# Recognition of a Lactobacillus reductase by a minibinder

The starting design was an 83-residue minibinder that laid four β-strands against a reductase from Lactobacillus.

Target sequence: MLVPYKKDYEKVAMGLLSYLPDFKNLQNLKEEMQLYAEDPANHLYLYRDEDQNIVGLAGCETGAGCLVLRYLSLAPGFRDDEHFSEIMRELAQEAGKQKVMTVPEYTYLMKYLNNDE

Starting design: MKLNVSKAKSFKEAREIIAKFLEKELGIPAEDVLSEDAEVFIAKLRYRDGKEYTLVGVYVKGKYIEVLVDENGEVIEVVLVDI

Modelled complex:
Amino acid sequence: MLVPYKKDYEKVAMGLLSYLPDFKNLQNLKEEMQLYAEDPANHLYLYRDEDQNIVGLAGCETGAGCLVLRYLSLAPGFRDDEHFSEIMRELAQEAGKQKVMTVPEYTYLMKYLNNDE
Amino acid sequence: MKLNVSKAKSFKEAREIIAKFLEKELGIPAEDVLSEDAEVFIAKLRYRDGKEYTLVGVYVKGKYIEVLVDENGEVIEVVLVDI
């Protein structure tokens, strides 16, 4: 289940982001966390499993009628069709009337937007 | 290869430029991209290199096509996915 990021989870969010190539650099990581705190166009969502453990996150940017998935970090056991489908459908719910897009490395996830039938 | 959507004076003109590009490069009929059943979106993103990129997304006939374009109009990546 995707839930909006809250400041209380900053340490966990930074930990999950730090596994992504762009955020092996600590300065990049600090700047990204600042964007999620201060910029209304940048949204961080946390992915919780059935036991309410935070097992991933999605960093998104909105603009021009779009919600763009920029960063996805998932624990290894959560990188399958079931979890991708839940994440992408819930991102579409968060987008509302906006259209979901991804950066190119995540474009393979677009198939999950309408693929539950 | 080039995709110069920044030269467009309107979204309609940008969509025509994109449709011609997709027809030339992927063989997708331009009329399908221009159809009211297709959707075209353009987003601007700042990457960690400090540069601004243009991301083009097209939903057309059960496909999603994505084109990433740099500040100079050079196409960095084209991806097509069945949806």

Residues below are the binder's unless marked as the target's. The first strand ran past target Lys99, Cys66, Val68 and Arg70, and Arg48 in the following loop formed salt bridges with target Glu31 and Glu32. The other strands covered target Met101, Pro104, Thr107 and Met110. Every structure and binding outcome was computed, and nothing was measured.

## The third strand and target Thr107

Tyr59→Leu + Glu66→Gln replaced a tyrosine that touched target Met110 and hydrogen-bonded to the target's Val100 backbone, and a glutamate bonded to target Thr107. The binder was predicted to grip about as tightly as the starting design, which remained the current lead. Leu59 found no lasting partner, but Gln66 kept the threonine bond and added one to the target's Thr102 backbone, perhaps compensating.

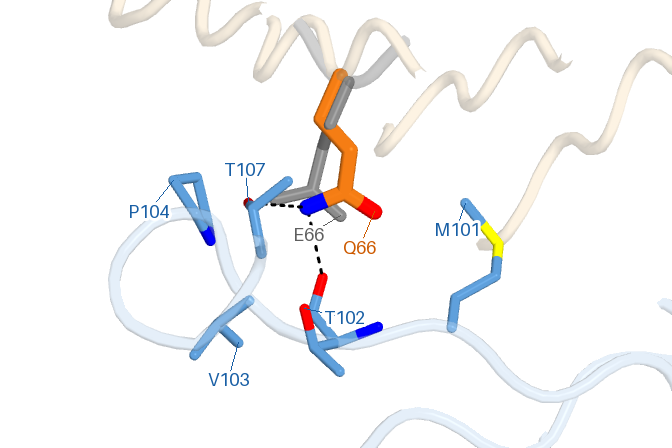
Glu66→Gln near target Thr102 and Thr107, with the old side chain gray, the new one orange and target residues blue. Here and below, any dashes link polar atoms that lie close in one sampled model; only those that persist from model to model count as bonds in the text.

Glu66→Lys reversed the charge of the same partner of target Thr107. In the model, this appeared to leave the binder far worse at binding. No reliable pose emerged, though lysine's inability to accept a side-chain hydrogen bond may have mattered.

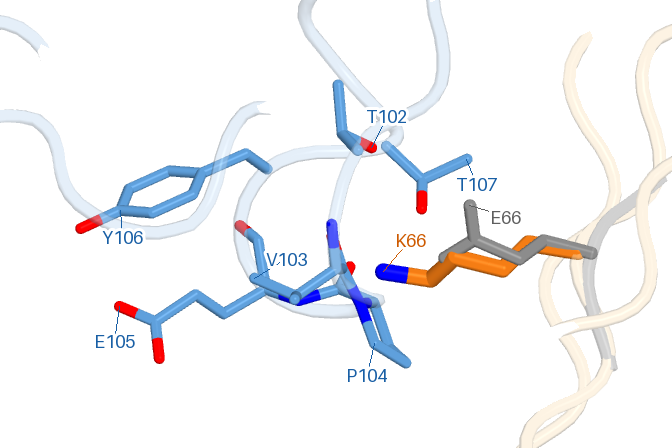
Glu66→Lys, overlaid on the earlier pose, near target Pro104 and Thr107.

## The first strand and the C-terminus

Glu39→Gln + Ile83→Gln altered a salt bridge to target Lys99 and a terminal contact with target Met110. Binding was predicted to be compromised. Gln39 only grazed the lysine, while Gln83 bonded to the methionine's backbone. Losing either the charge pair or the nonpolar packing could have been responsible.

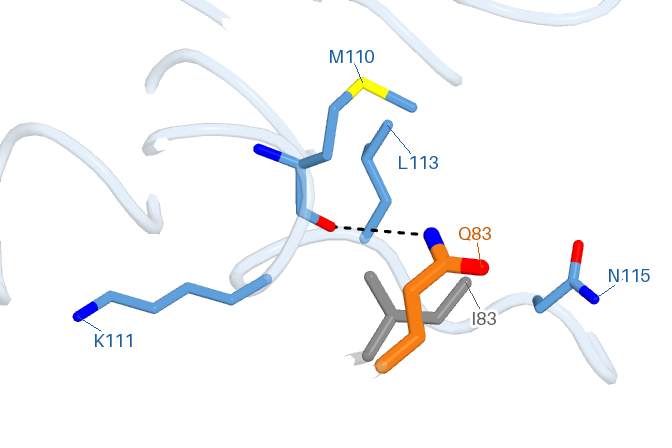
Ile83→Gln near target Met110 and Lys111.

Leu45→Tyr + Arg46→Lys changed neighbours that rested on target Val68 and made a backbone hydrogen bond to target Arg70, respectively. The pair reduced predicted affinity. Neither new residue made firm contact, and Arg48 lost both salt bridges, suggesting a displaced strand end.

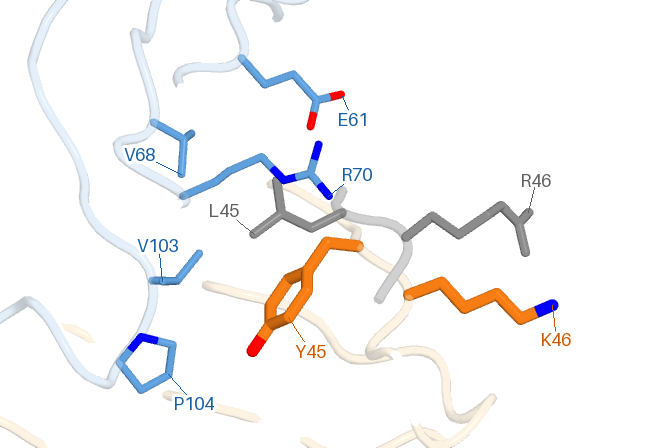
Leu45→Tyr + Arg46→Lys near target Glu61, Val68 and Arg70.

Leu45→Lys + Val81→Leu replaced the residues lying on target Val68 and Thr107. The modelled complex seemed far more loosely bound. There was no trustworthy pose to interpret; placing a charge against valine was a plausible cost, but the replacements were not separated.

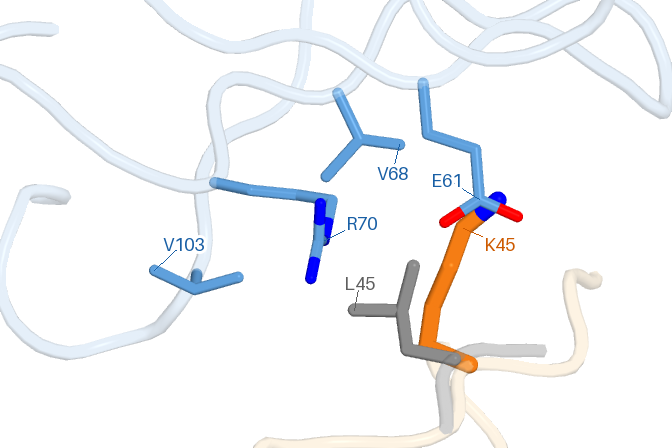
Leu45→Lys near target Val68 and Arg70.

Asp82→Gln neutralized a fourth-strand residue that only brushed target Lys111. The binder was expected to grip about as tightly as the current lead, which was retained. Glutamine made the same glancing contact, consistent with a peripheral position.

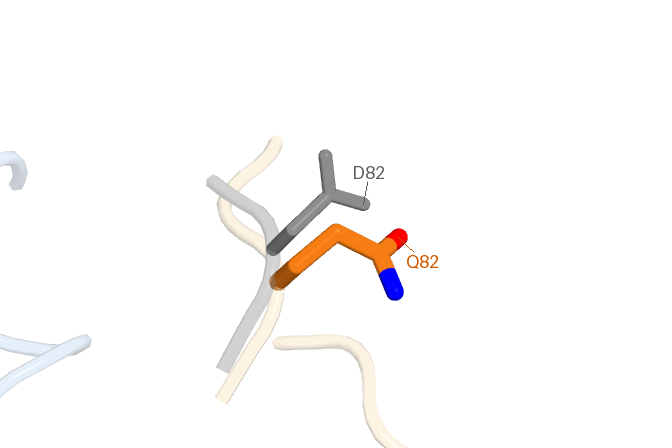
Asp82→Gln, with no target residue close enough to draw.

Arg46→Lys alone changed the residue whose backbone bonded to target Arg70. In the model, it appeared to leave the binder better at binding, and this design became the current lead. Lys46 kept that bond and added a backbone bond to target Glu61. Ala43, Leu45 and Leu55 gained contacts with target Cys66, Glu61 and Val68, respectively, although Tyr59 lost its contacts. The strand probably seated better, and the comparison implicated Tyr45 in the earlier paired loss.

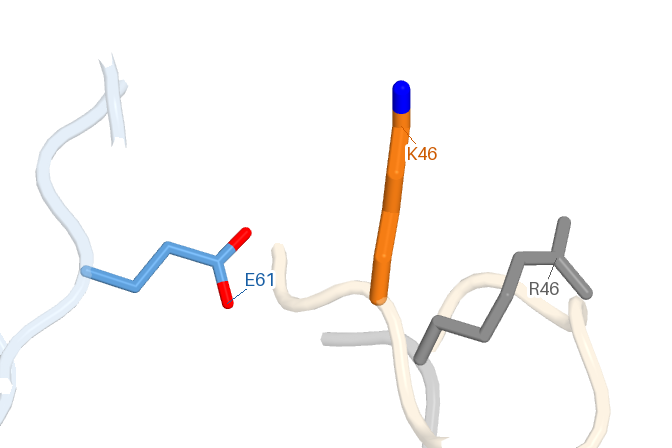
Arg46→Lys near target Glu61.

## The sheet face over target Met101 and Pro104

Glu66→Arg replaced a glutamate that, in the current lead, simply rested against target Thr107. Binding was predicted to be severely compromised. As with lysine, no dependable pose was found, suggesting that long, positive side chains did not suit this site.

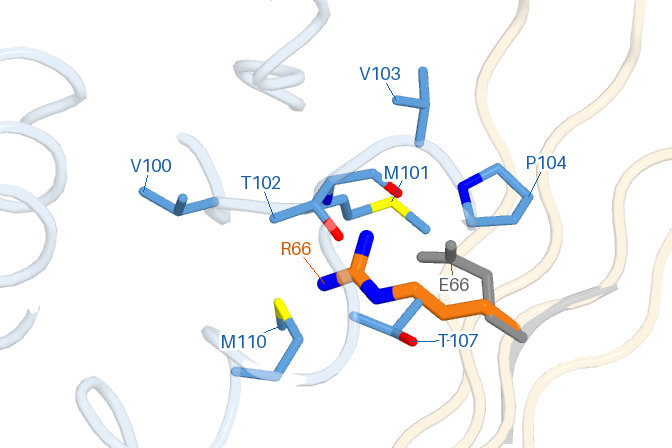
Glu66→Arg, overlaid on the earlier pose, near target Thr102 and Thr107.

Leu68→Trp enlarged a third-strand contact with target Pro104. The replacement greatly reduced predicted affinity. Tryptophan reached target Val103 as well, but Lys46 lost its bond to target Arg70 and Arg48 its salt bridge to target Glu31. The bulky ring may have levered the binder out of register.

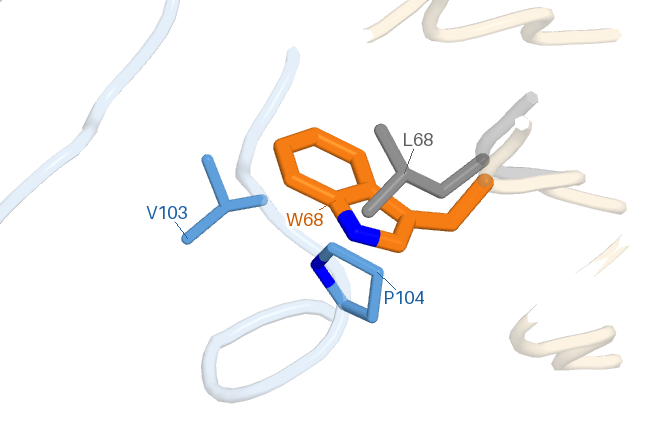
Leu68→Trp near target Val103 and Pro104.

Tyr64→Trp enlarged a third-strand contact with target Met110. The modelled complex seemed more tightly bound, and Trp64 joined Lys46 in the current lead. The indole spanned target Lys99, Met101 and Met110, while Arg48 gained a hydrogen bond to target Tyr71. Flexible methionines and the aliphatic part of a lysine probably suited a broad aromatic face.

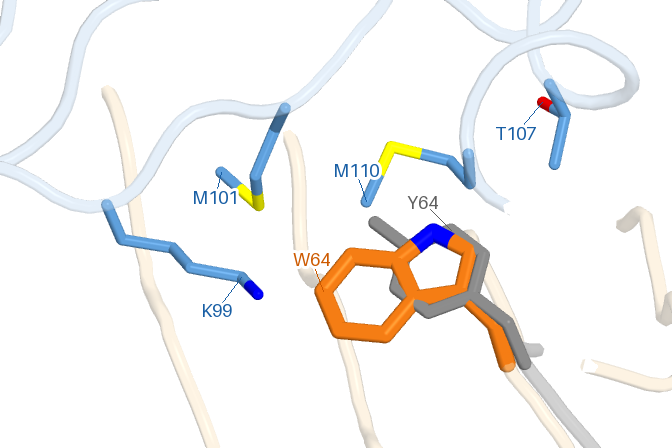
Tyr64→Trp near target Lys99, Met101 and Met110.

Phe41→Leu + Glu66→Leu replaced a ring lying on target Lys99 and Met101 and a glutamate once again bonded to target Thr107. The binder was predicted to grip far more loosely than the current lead. Leu41 kept both partners, whereas Leu66 touched target Thr107 and Met110 without a hydrogen bond. Lys46 also lost its bond to target Arg70. Lost polarity at 66 or lost aromatic surface at 41 could have contributed.

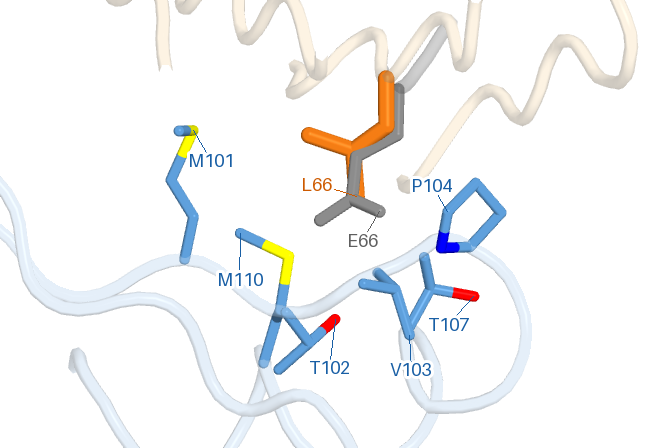
Glu66→Leu near target Thr107 and Met110.

Gly57→Trp + Leu68→Met changed a second-strand glycine that scarcely reached target Met101 and the leucine on target Pro104. In the model, the pair appeared to leave the binder far worse at binding. Met68 retained the proline contact, and Trp57 met target Val68 and Met101 and bonded to the target's Thr102 backbone. However, Ala43 left target Cys66 and Leu55 left target Val68, so the added bulk may have crowded out existing packing.

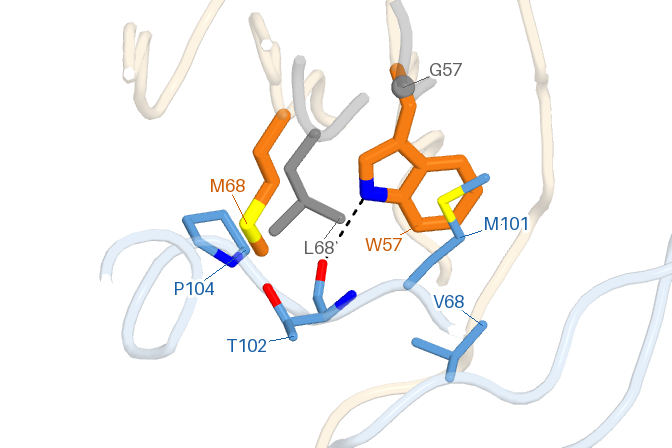
Gly57→Trp + Leu68→Met near target Val68, Met101 and Pro104.

## The target's C-terminal region and the strand contacts

Glu39→Lys + Glu66→Asp reversed a charge that by then had no steady partner and shortened the acid bonded to target Thr107. Binding was predicted to improve, and both replacements entered the current lead. Asp66 kept the bond, Lys39 touched target Glu117, Tyr59 reached target Asn115 and Asp116, and Trp64 also met that asparagine. A positive charge plausibly suited the target's acidic tail, although neither replacement was tested alone.

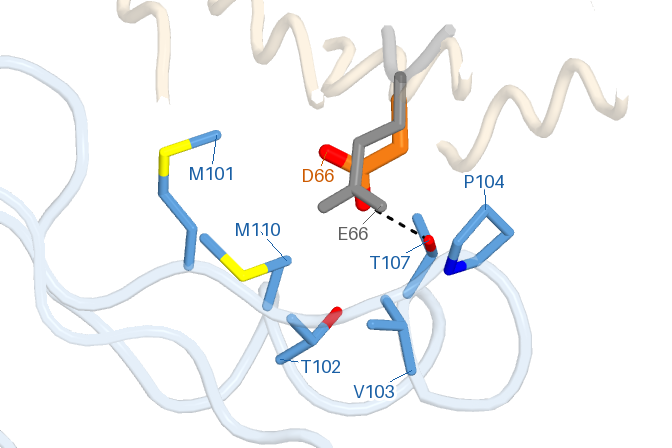
Glu66→Asp near target Pro104 and Thr107.

Leu45→His + Trp64→Asn replaced the leucine on target Glu61 and Val68 and the indole on target Lys99, Met101, Met110 and Asn115. The pair sharply reduced predicted affinity. His45 bonded to target Glu61 and Asn64 to target Lys99, but the pose shifted and Lys46 lost both backbone bonds. The new polar contacts apparently could not repay the lost hydrophobic packing.

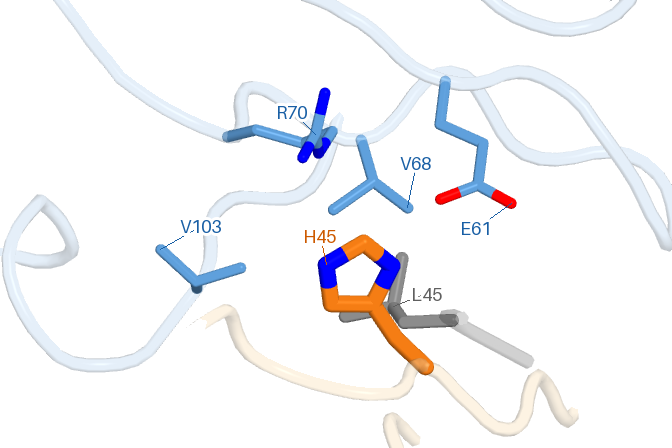
Leu45→His near target Glu61, Val68 and Arg70.

Trp64→Gln + Val79→Tyr changed the same indole and a fourth-strand valine on target Pro104 and Thr107. The modelled complex seemed much more loosely bound. Tyr79 kept the valine's partners, but Gln64 reached only target Thr107 and Met110, and Tyr59 left the target's tail. Reduced coverage at 64 was a likely cause, though Tyr79 could have contributed.

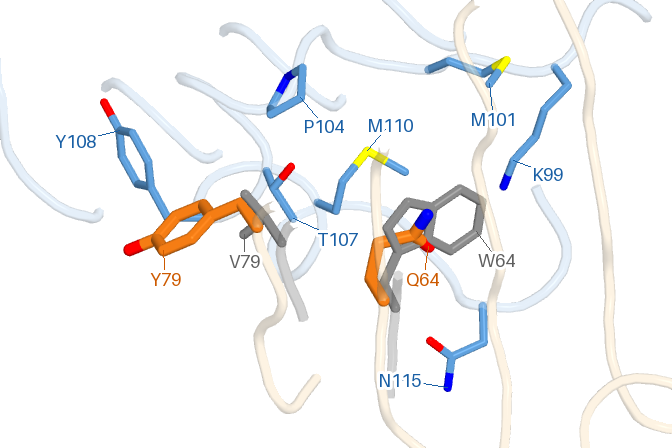
Trp64→Gln + Val79→Tyr near target Met101, Pro104, Thr107 and Met110.

Trp64→Tyr restored the original ring in place of the indole spanning target Lys99, Met101, Met110 and Asn115. The binder was predicted to grip far more loosely than the current lead. Tyrosine touched only target Thr107 and Met110, and Lys46 lost its bond to target Glu61. This single replacement suggested that the site needed tryptophan's breadth as well as its aromatic character.

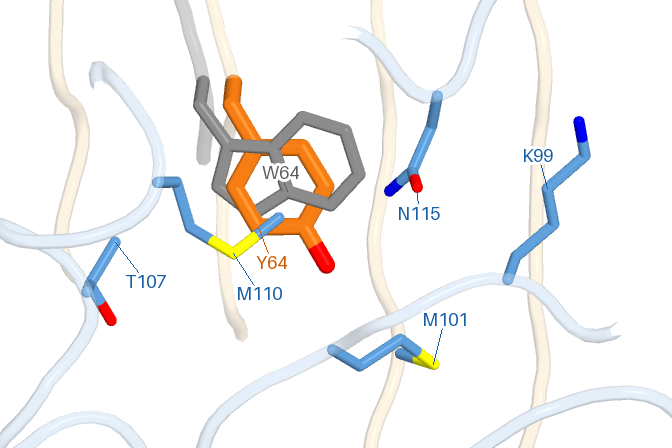
Trp64→Tyr near target Lys99, Met101, Met110 and Asn115.

## The interface as a whole

The best design carried Glu39→Lys + Arg46→Lys + Tyr64→Trp + Glu66→Asp. It was predicted to bind far better than the starting design, with a confidently modelled interface.

Final design: MKLNVSKAKSFKEAREIIAKFLEKELGIPAEDVLSEDAKVFIAKLKYRDGKEYTLVGVYVKGKWIDVLVDENGEVIEVVLVDI

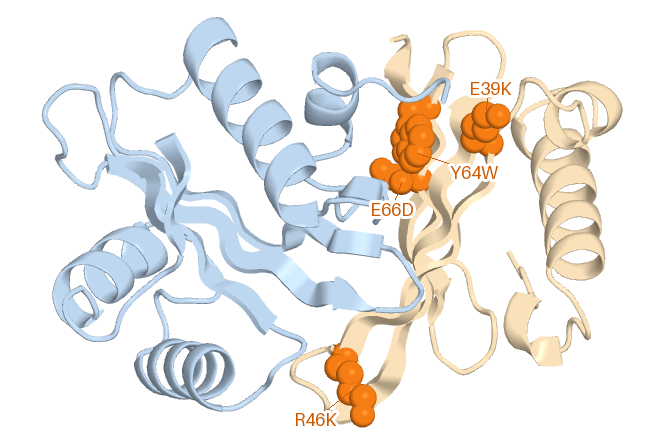
The final complex, with the target pale blue, the binder pale orange and the side chains that differ from the start as orange spheres.

The predictions favored tryptophan at 64, across the target's Met101 and Met110, and a hydrogen-bond acceptor at 66 facing target Thr107, best as aspartate paired with Lys39 near the acidic tail. Along the first strand, they favored leucine at 45 on target Val68 and lysine at 46, with backbone bonds to target Glu61 and Arg70. The best design also retained Arg48 against target Glu31 and Glu32, and nonpolar packing from Phe41, Leu55, Leu68 and Val79.

The predictions disfavored positive charge at 66, tryptophan at 68, tyrosine at 45 and smaller residues at 64. On paired evidence only, they also argued against lysine or histidine at 45, leucine at 66 and bulk at 57. New local contacts generally did not pay when they came at the expense of the first strand's seating.